User: How does a small binder grip a site made of exposed strand backbone and loops that mix nonpolar and charged side chains? The target is a phage protein, possibly just one domain of it, and the binder is an 86-residue minibinder.

Target: MKKIPLTAVPNQAISFNAGSSYWKIRLYQNMDMMNADISRDGVIVCHGVRCFGGIPLLQYSRQYRPDYGNFVFDRDADWTLFGDGINLFYLDGAEFAEYQALATRKE

Starting binder: GELARLELVSIERRGDTWYVRLRAVDSGREVTLAITPNSKATLEIEDEDGKDIIVQEVQEPNPERKARAIAKQATKQRVRIRVEQQ

Modelled complex:
Amino acid sequence: MKKIPLTAVPNQAISFNAGSSYWKIRLYQNMDMMNADISRDGVIVCHGVRCFGGIPLLQYSRQYRPDYGNFVFDRDADWTLFGDGINLFYLDGAEFAEYQALATRKE
Amino acid sequence: GELARLELVSIERRGDTWYVRLRAVDSGREVTLAITPNSKATLEIEDEDGKDIIVQEVQEPNPERKARAIAKQATKQRVRIRVEQQ
Repeated sequence: MKKIPLTAVPNQAISFNAGSSYWKIRLYQNMDMMNADISRDGVIVCHGVRCFGGIPLLQYSRQYRPDYGNFVFDRDADWTLFGDGINLFYLDGAEFAEYQALATRKE
Repeated sequence: GELARLELVSIERRGDTWYVRLRAVDSGREVTLAITPNSKATLEIEDEDGKDIIVQEVQEPNPERKARAIAKQATKQRVRIRVEQQ
């Protein structure tokens, strides 16, 4: 599980390699919520996803499979607390499968 | 340049420009960043494992907020900072 460093600003673009993929995440404020646009290897995999705590950002689609991994905020995203109590994590395919299994068993 | 853990020396406003003075913890080498509304700031940040570089583009037009955010991030992890005017 990899912690993705975030800067305490309402708008940023973040790029990195993880899970054998090159990811780019754009985080931006829309009204009172943070949204994410995410691409994998130059292909858009989500657009305008609201960043709620505990809810994985990527959903199954033609451009996304769970074995690529996923992203999870530990709390509802608030840019004023990036680096100060709100964290974004990357879970690889195995870690994400475990995350989903635990969420299903507890709920 | 090299990735470095930085400490904040000062943040000063002069007109529309915010000056952020930073000092590398290991070398004592200082750098001063000039942050304006039009400055484009990119941070290359070493992840916590020390294995990968995360590239952040700070997309903030407010120069004070941009300057303070850069300074805060630079003191948390080893970074390389690029600031381009315009």

Expert: It has to satisfy polar groups as it displaces their water, while covering nonpolar surface. In the starting design, binder strand 5 pairs with the backbone of target Ala13 and Ser15, helix 1 meets the target's loops, and an acidic binder loop faces target Lys2 and Lys3. All structures and binding outcomes here are computed predictions, so experiments might show something different.

User: Where does the binder mutant with p.Gln73Lys and p.Lys76Thr land relative to the start?

Expert: Below it in predicted binding, so the start remains the running best. On helix 1, Lys73 keeps glutamine's hydrogen bond to the target's Leu6 backbone but merely rests against Thr7, without the former bond. Thr76 loses lysine's hold on target Gly83. Either loss could explain the decline.

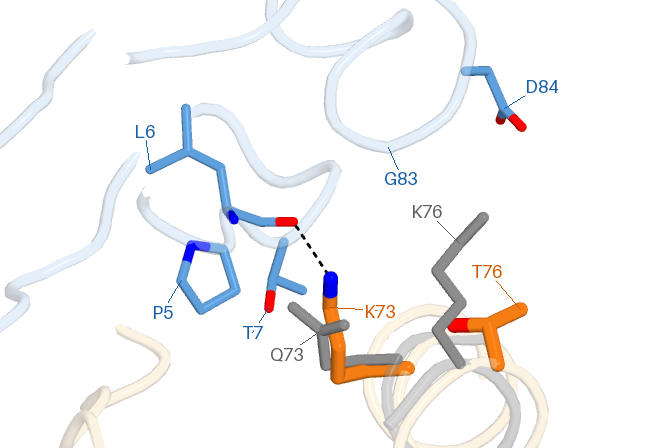
The p.Gln73Lys and p.Lys76Thr sites, with old side chains gray, new ones orange, and target Pro5, Leu6, Thr7, Gly83 and Asp84 blue. These views use one predicted model apiece and draw its polar contacts as dashes; the discussion ignores those that don't recur across predictions.

User: Is p.Ile53Met something I'd regret ordering, binding-wise?

Expert: Not really; predicted binding is about the same, and the replacement is not kept. Isoleucine and methionine at this strand 5 position both only graze target Ser15 and Phe16, so there is probably little at stake.

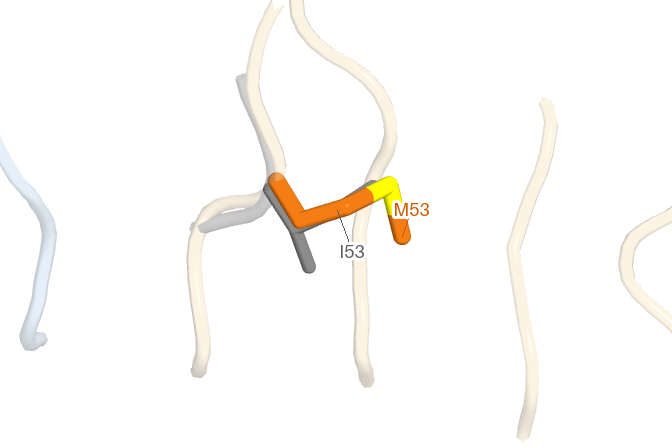
The p.Ile53Met site, with no target residue near enough to draw.

User: What's the likely effect of p.Glu48Asp?

Expert: Likely no real change, so the running best stands. The binder's loop residue Glu48 lies against target Lys3 and forms a salt bridge with it, whereas the shorter aspartate hardly reaches it. That ion pair appears dispensable.

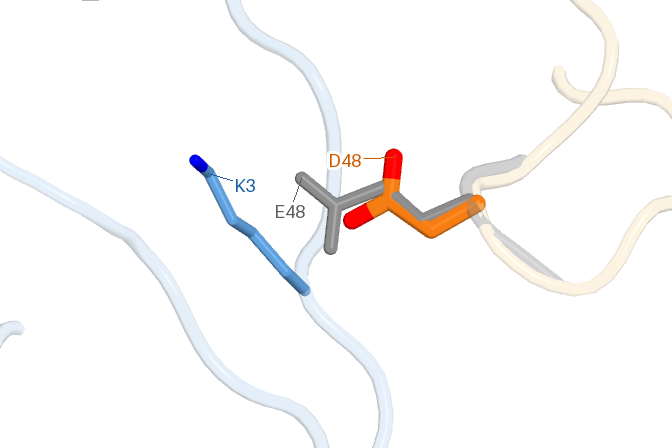
The p.Glu48Asp site beside target Lys3.

User: If we introduce p.Gln59Ser and p.Lys76Ser, should we expect the binder to improve?

Expert: No, expect no meaningful change; neither is kept. In the loop after strand 5, Ser59 gives up a backbone hydrogen bond with target Asn11 and packing against Asn11 and Gln12. Ser76 lets go of target Gly83. Tolerance of that loss hints that position 73 matters more in the first mutant.

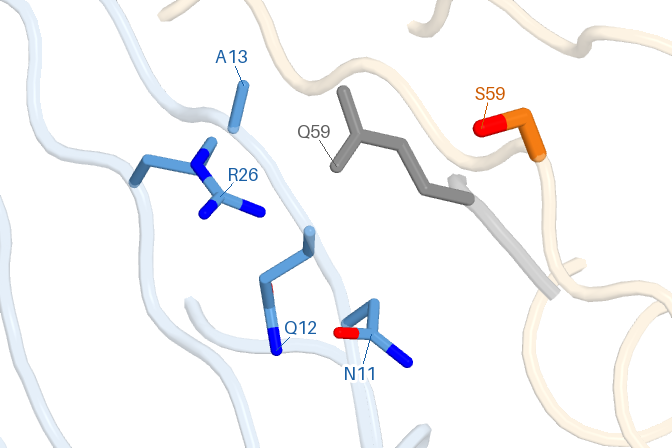
The p.Gln59Ser site with target Asn11, Gln12, Ala13 and Arg26.

User: Can p.Lys72Asn be regarded as beneficial for engaging the target?

Expert: No, it is predicted to be inconsequential, and Lys72 stays. Asparagine removes helix 1's salt bridge to target Asp84, while binder Arg65 gains contact with target Val9. The bridge may be worth little, or small adjustments may offset its loss.

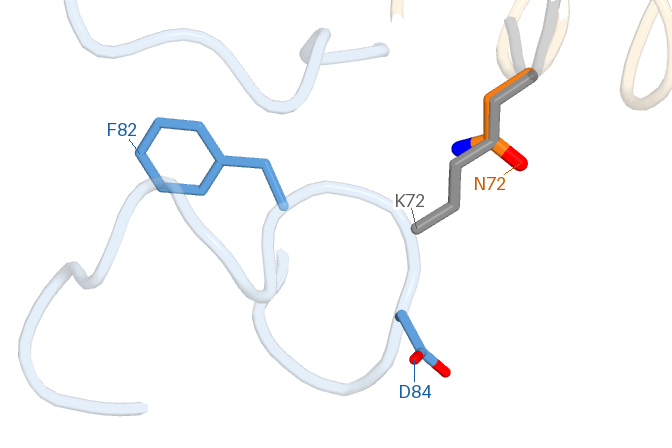
The p.Lys72Asn site with target Phe82 and Asp84.

User: Claim: the p.Ile53Asn mutant binds better than the running best. Agree or disagree?

Expert: Disagree; it is modelled as about equal and is not adopted. Asn53 skims target Ser15 and no longer brushes Phe16. Elsewhere, binder Asp52 loses its salt bridge to target Lys2, and binder Gln73 its bond to target Thr7, without evident cost. Position 53 seems to accept polar and nonpolar side chains alike.

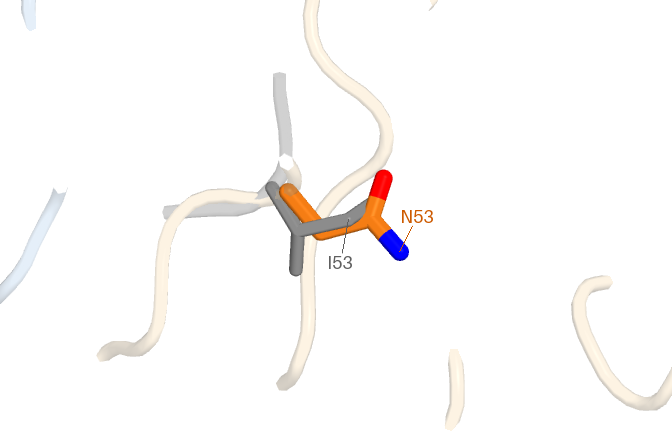
The p.Ile53Asn site, with no target residue within drawing range.

User: Where does p.Gln59Asn with p.Gln73Asp land relative to the running best?

Expert: Below it, by prediction, so both are dropped. Asn59 retains only a faint touch on target Asn11. Asp73 still bonds to target Thr7 but loses the Leu6 backbone, perhaps because a carboxylate cannot donate a hydrogen bond. Since serine is tolerated at 59, suspicion falls on Asp73, though this pair does not isolate it.

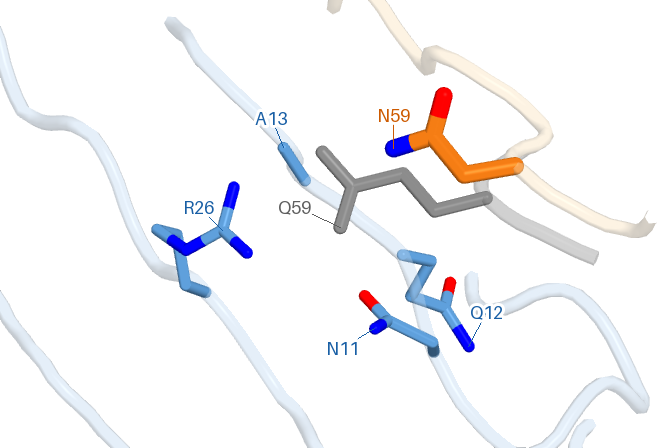
The p.Gln59Asn site with target Asn11, Gln12, Ala13 and Arg26.

User: Would I regret ordering p.Gln56Tyr with p.Gln59Glu?

Expert: Not really; computed binding holds level, and the running best is unchanged. On strand 5, Tyr56 loses glutamine's contacts with target Pro5 and Leu6, keeps Thr7 and Ile14, and adds a hydrogen bond to Gln12. Glu59 trades its backbone bond with target Asn11 for a salt bridge to Arg26. Other contacts shift too, and gains and losses plausibly cancel.

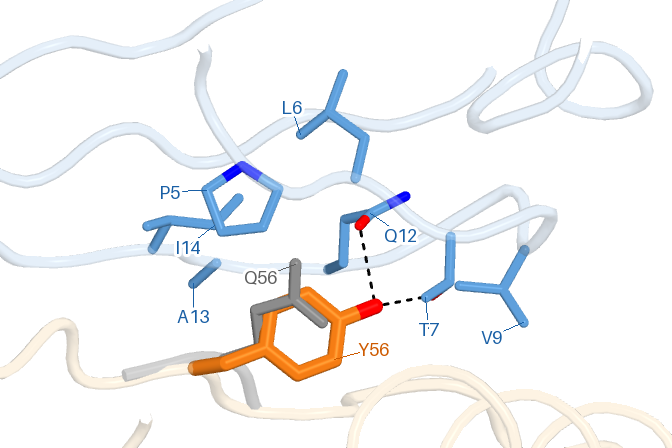
The p.Gln56Tyr site with target residues including Pro5, Thr7, Gln12 and Ile14.

User: What's the likely effect of p.Glu48Arg plus p.Val55Arg?

Expert: Likely no real change in binding, and neither carries forward. Arg48 loses contact with target Lys3, again suggesting an optional salt bridge. Arg55 preserves valine's pairing with target Ser15, presumably because that hydrogen bond uses only backbone atoms.

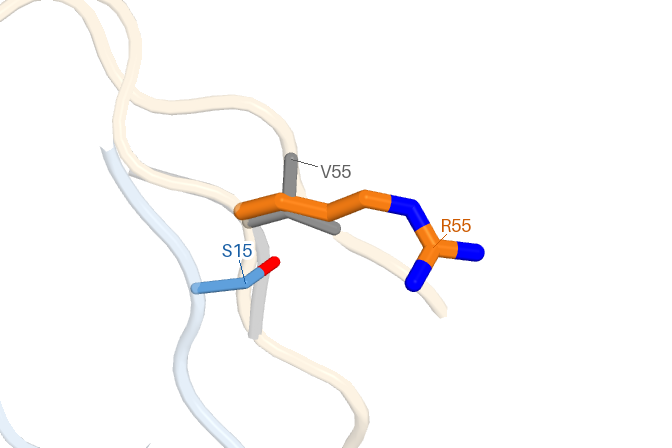
The p.Val55Arg site opposite target Ser15.

User: If we introduce p.Lys40Arg and p.Gln77Arg, should we expect improvement?

Expert: No, expect much the same binding, so both are set aside. Position 40, on strand 4, has no lasting target contact with either side chain. In a binder loop, Arg77 settles against target Pro5, which glutamine only brushes, but this apparently adds little.

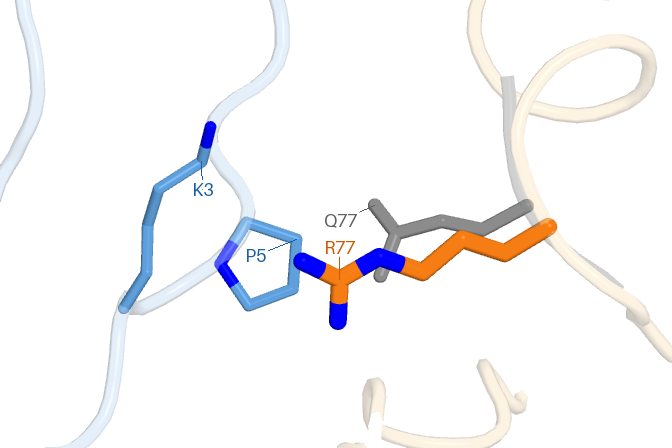
The p.Gln77Arg site with target Lys3 and Pro5.

User: Can p.Gln56Ile with p.Ala69Leu be regarded as beneficial?

Expert: No, the pair is predicted to be severely detrimental and is discarded. The mutant cannot be placed reliably on the target, so its contacts are unknown. Isoleucine cannot reproduce Gln56's hydrogen bonds to target Pro5 and Thr7. On helix 1, leucine may crowd target Thr7, Ala8 and Val9, which Ala69 lightly touches. Both explanations are inferences.

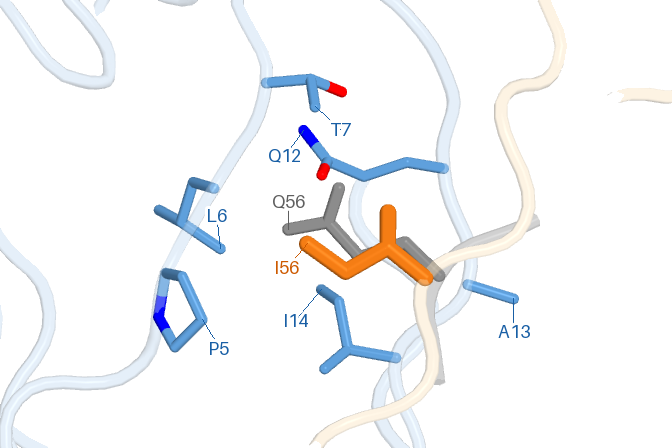
The p.Gln56Ile site with target residues including Pro5, Leu6, Thr7 and Ile14.

User: Claim: p.Ile54Lys gives a better binder than the running best. Agree or disagree?

Expert: Disagree; predicted binding is far worse, and Ile54 stays. This strand 5 isoleucine covers target Pro5 and Phe16, whereas the lysine mutant has no trustworthy bound arrangement. Pushing a charge onto that nonpolar patch probably strips away its water with nothing to repay the cost.

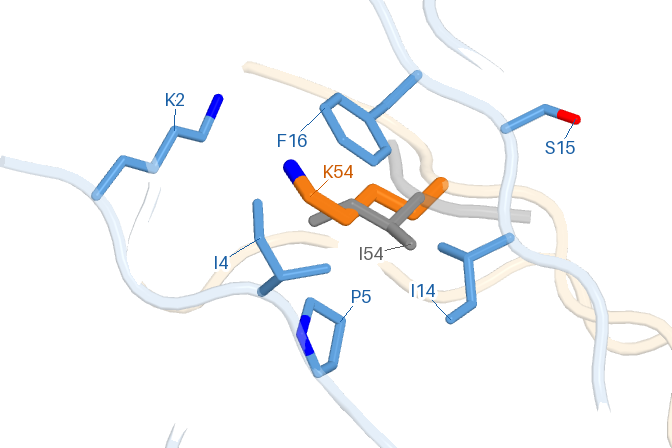
The p.Ile54Lys site with target residues including Lys2, Ile4, Pro5 and Phe16.

User: Where does p.Gln56Ser with p.Gln73Arg land relative to the running best?

Expert: Far above it in predicted binding, and this mutant becomes the running best. Ser56 gives up glutamine's hydrogen bonds and packing, only skimming the target. Arg73 loses the bond to target Thr7, keeps the one to the Leu6 backbone, and now lies against Pro5. A small residue at 56 may make room for arginine along this loop, but neither replacement can be credited alone.

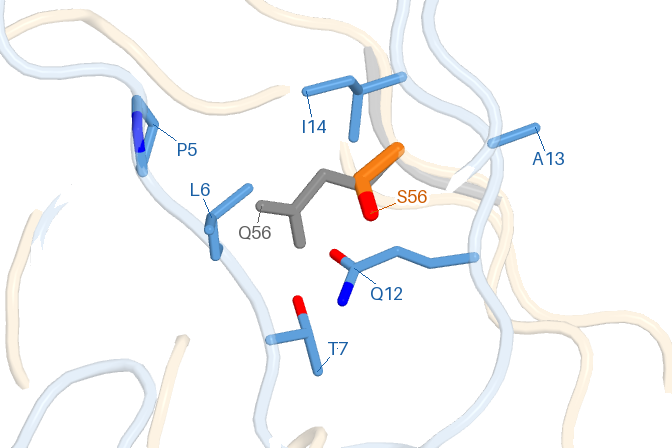
The p.Gln56Ser site with target residues including Pro5, Thr7, Gln12 and Ile14.

User: On that background, would I regret ordering p.Asp52Val with p.Glu60Asn?

Expert: Probably; modelled binding gets far worse, and neither is kept. In the running best, these loop residues flank strand 5: Asp52 forms a salt bridge with target Lys2, and Glu60 rests on target Val9 and Pro10. The mutant yields no dependable complex. Disturbing both ends may loosen the strand, but the cause is unresolved.

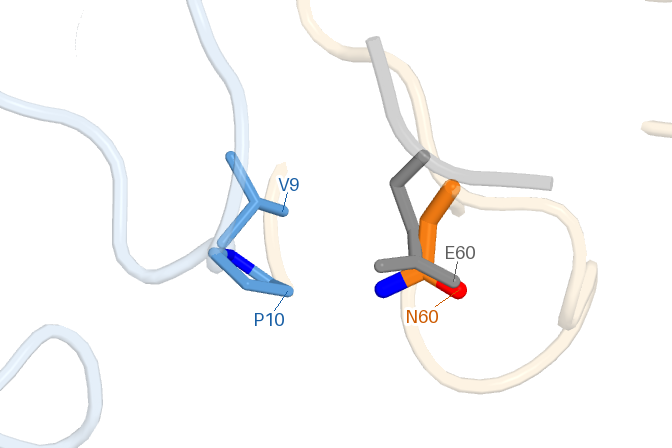
The p.Glu60Asn site with target Val9 and Pro10, the mutant overlaid on the earlier design's pose.

User: What's the likely effect of p.Val55Thr and p.Lys72Arg?

Expert: Likely no real change, leaving the running best in place. Threonine, branched like valine and well suited to strands, maintains the backbone pairing with target Ser15. Arg72 exchanges the salt bridge to target Asp84 for a hydrogen bond to the Thr80 backbone, possibly an even trade.

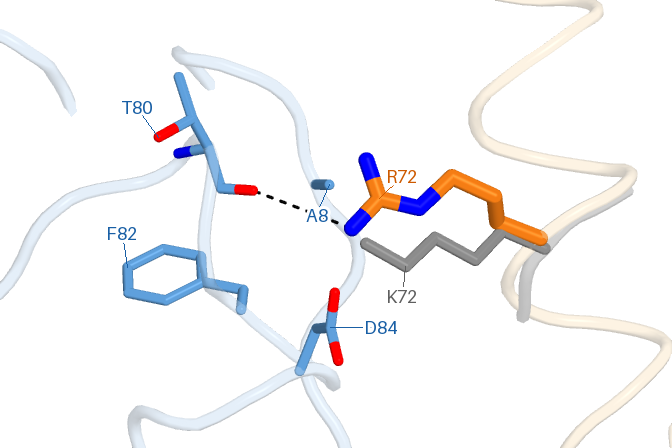
The p.Lys72Arg site with target Ala8, Thr80, Phe82 and Asp84.

User: If we introduce p.Lys72Ile and p.Gln77Arg, should we expect improvement?

Expert: No, expect a steep decline; both are rejected. Ile72 loses target Asp84, Arg77 only grazes target Lys3 and Pro5, and binder Lys76 loses its bond to target Gly83. These contacts do not explain so large a drop, since earlier mutants tolerate Arg77 and each of those losses. Isoleucine's branched, nonpolar side chain may suit this helix position poorly, or the changed background may matter.

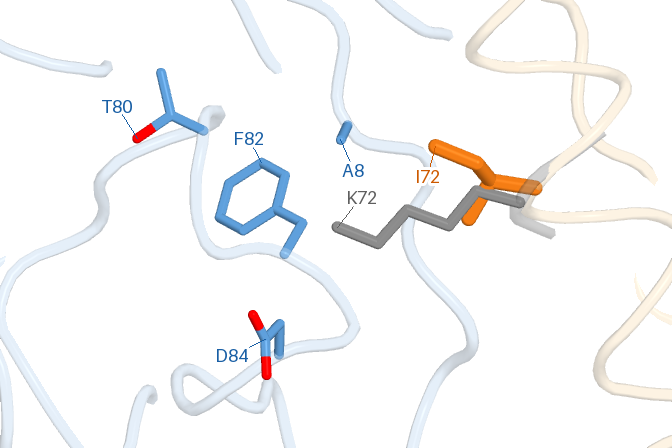
The p.Lys72Ile site with target Ala8, Thr80, Phe82 and Asp84.

User: Can p.Lys66Ala be regarded as beneficial for engaging the target?

Expert: Yes, it is predicted to be beneficial, and it joins the running best. Neither lysine nor alanine at this helix 1 position makes a persistent target contact, so the interface offers no direct explanation. Alanine favors helices and might steady this one.

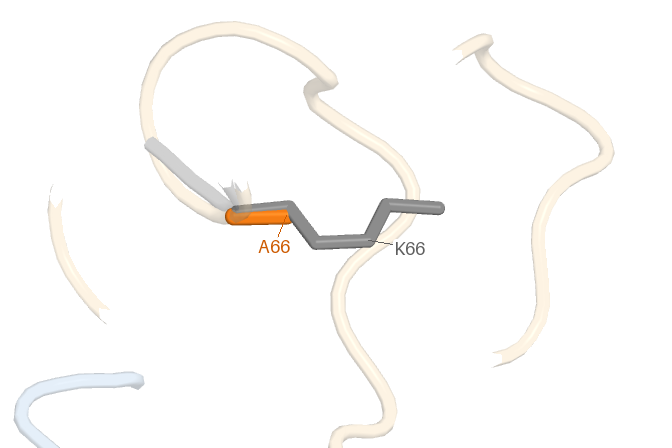
The p.Lys66Ala site, with no target residue close enough to show.

User: Claim: adding p.Asp52Asn and p.Ile54Met beats the running best. Agree or disagree?

Expert: Agree; it is predicted to bind better, and both carry forward. Met54 keeps isoleucine's packing against target Pro5 and Phe16 and extends it to Lys2 and Ile4. Asn52 gives up the salt bridge to target Lys2, and binder Gln59 releases target Asn11 and Gln12. Wider coverage by the flexible methionine plausibly outweighs those losses, although its effect is not isolated.

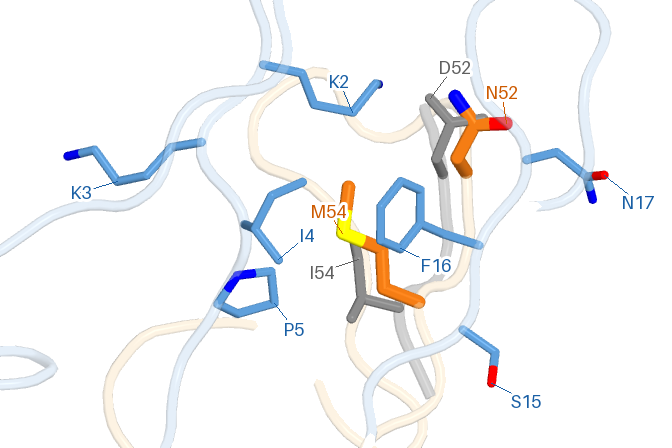
The p.Ile54Met and p.Asp52Asn sites with target residues including Lys2, Ile4, Pro5, Phe16 and Asn17.

User: Which design is best overall, and what does this target want from a binder?

Expert: The best combines p.Asp52Asn, p.Ile54Met, p.Gln56Ser, p.Lys66Ala and p.Gln73Arg. It is predicted to bind far better than the start, with a confidently modelled interface.

Final binder: GELARLELVSIERRGDTWYVRLRAVDSGREVTLAITPNSKATLEIEDEDGKNIMVSEVQEPNPERAARAIAKRATKQRVRIRVEQQ

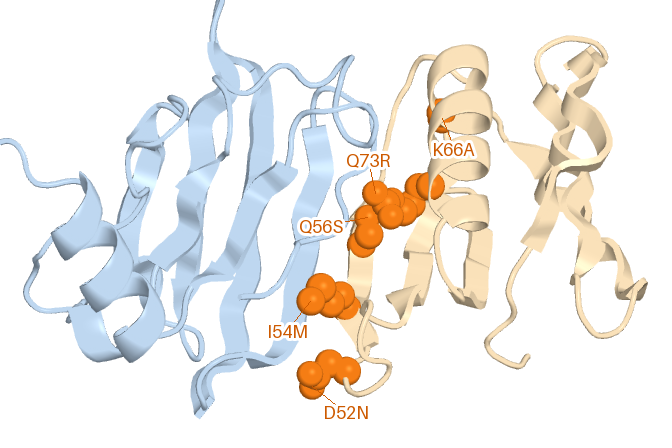
The whole final complex, with the target pale blue, the binder pale orange, and side chains that differ from the start as orange spheres.

The predictions favor a binder strand that pairs through the backbone at positions 55 and 57 with target Ser15 and Ala13. Beside it, they favor a nonpolar side chain at 54 over target Pro5 and Phe16, with methionine doing best in company with Asn52. They also favor small Ser56 together with Arg73, which reaches target Pro5 and the Leu6 backbone, and alanine at 66. Binder Val58, Glu60, Arg65 and Ala69 cover the target loop from Thr7 to Pro10, while binder Lys72 and Lys76 meet target Asp84 and Gly83.

Binder positions 48, 53, 55 and 59 appear forgiving, and several salt bridges can individually go. The clearest thing to avoid is lysine at 54. The predictions also disfavor Ile56 with Leu69, Val52 with Asn60, Ile72 with Arg77 and, less strongly, Lys73 with Thr76 or Asp73 with Asn59, each a warning about the pair rather than either member alone.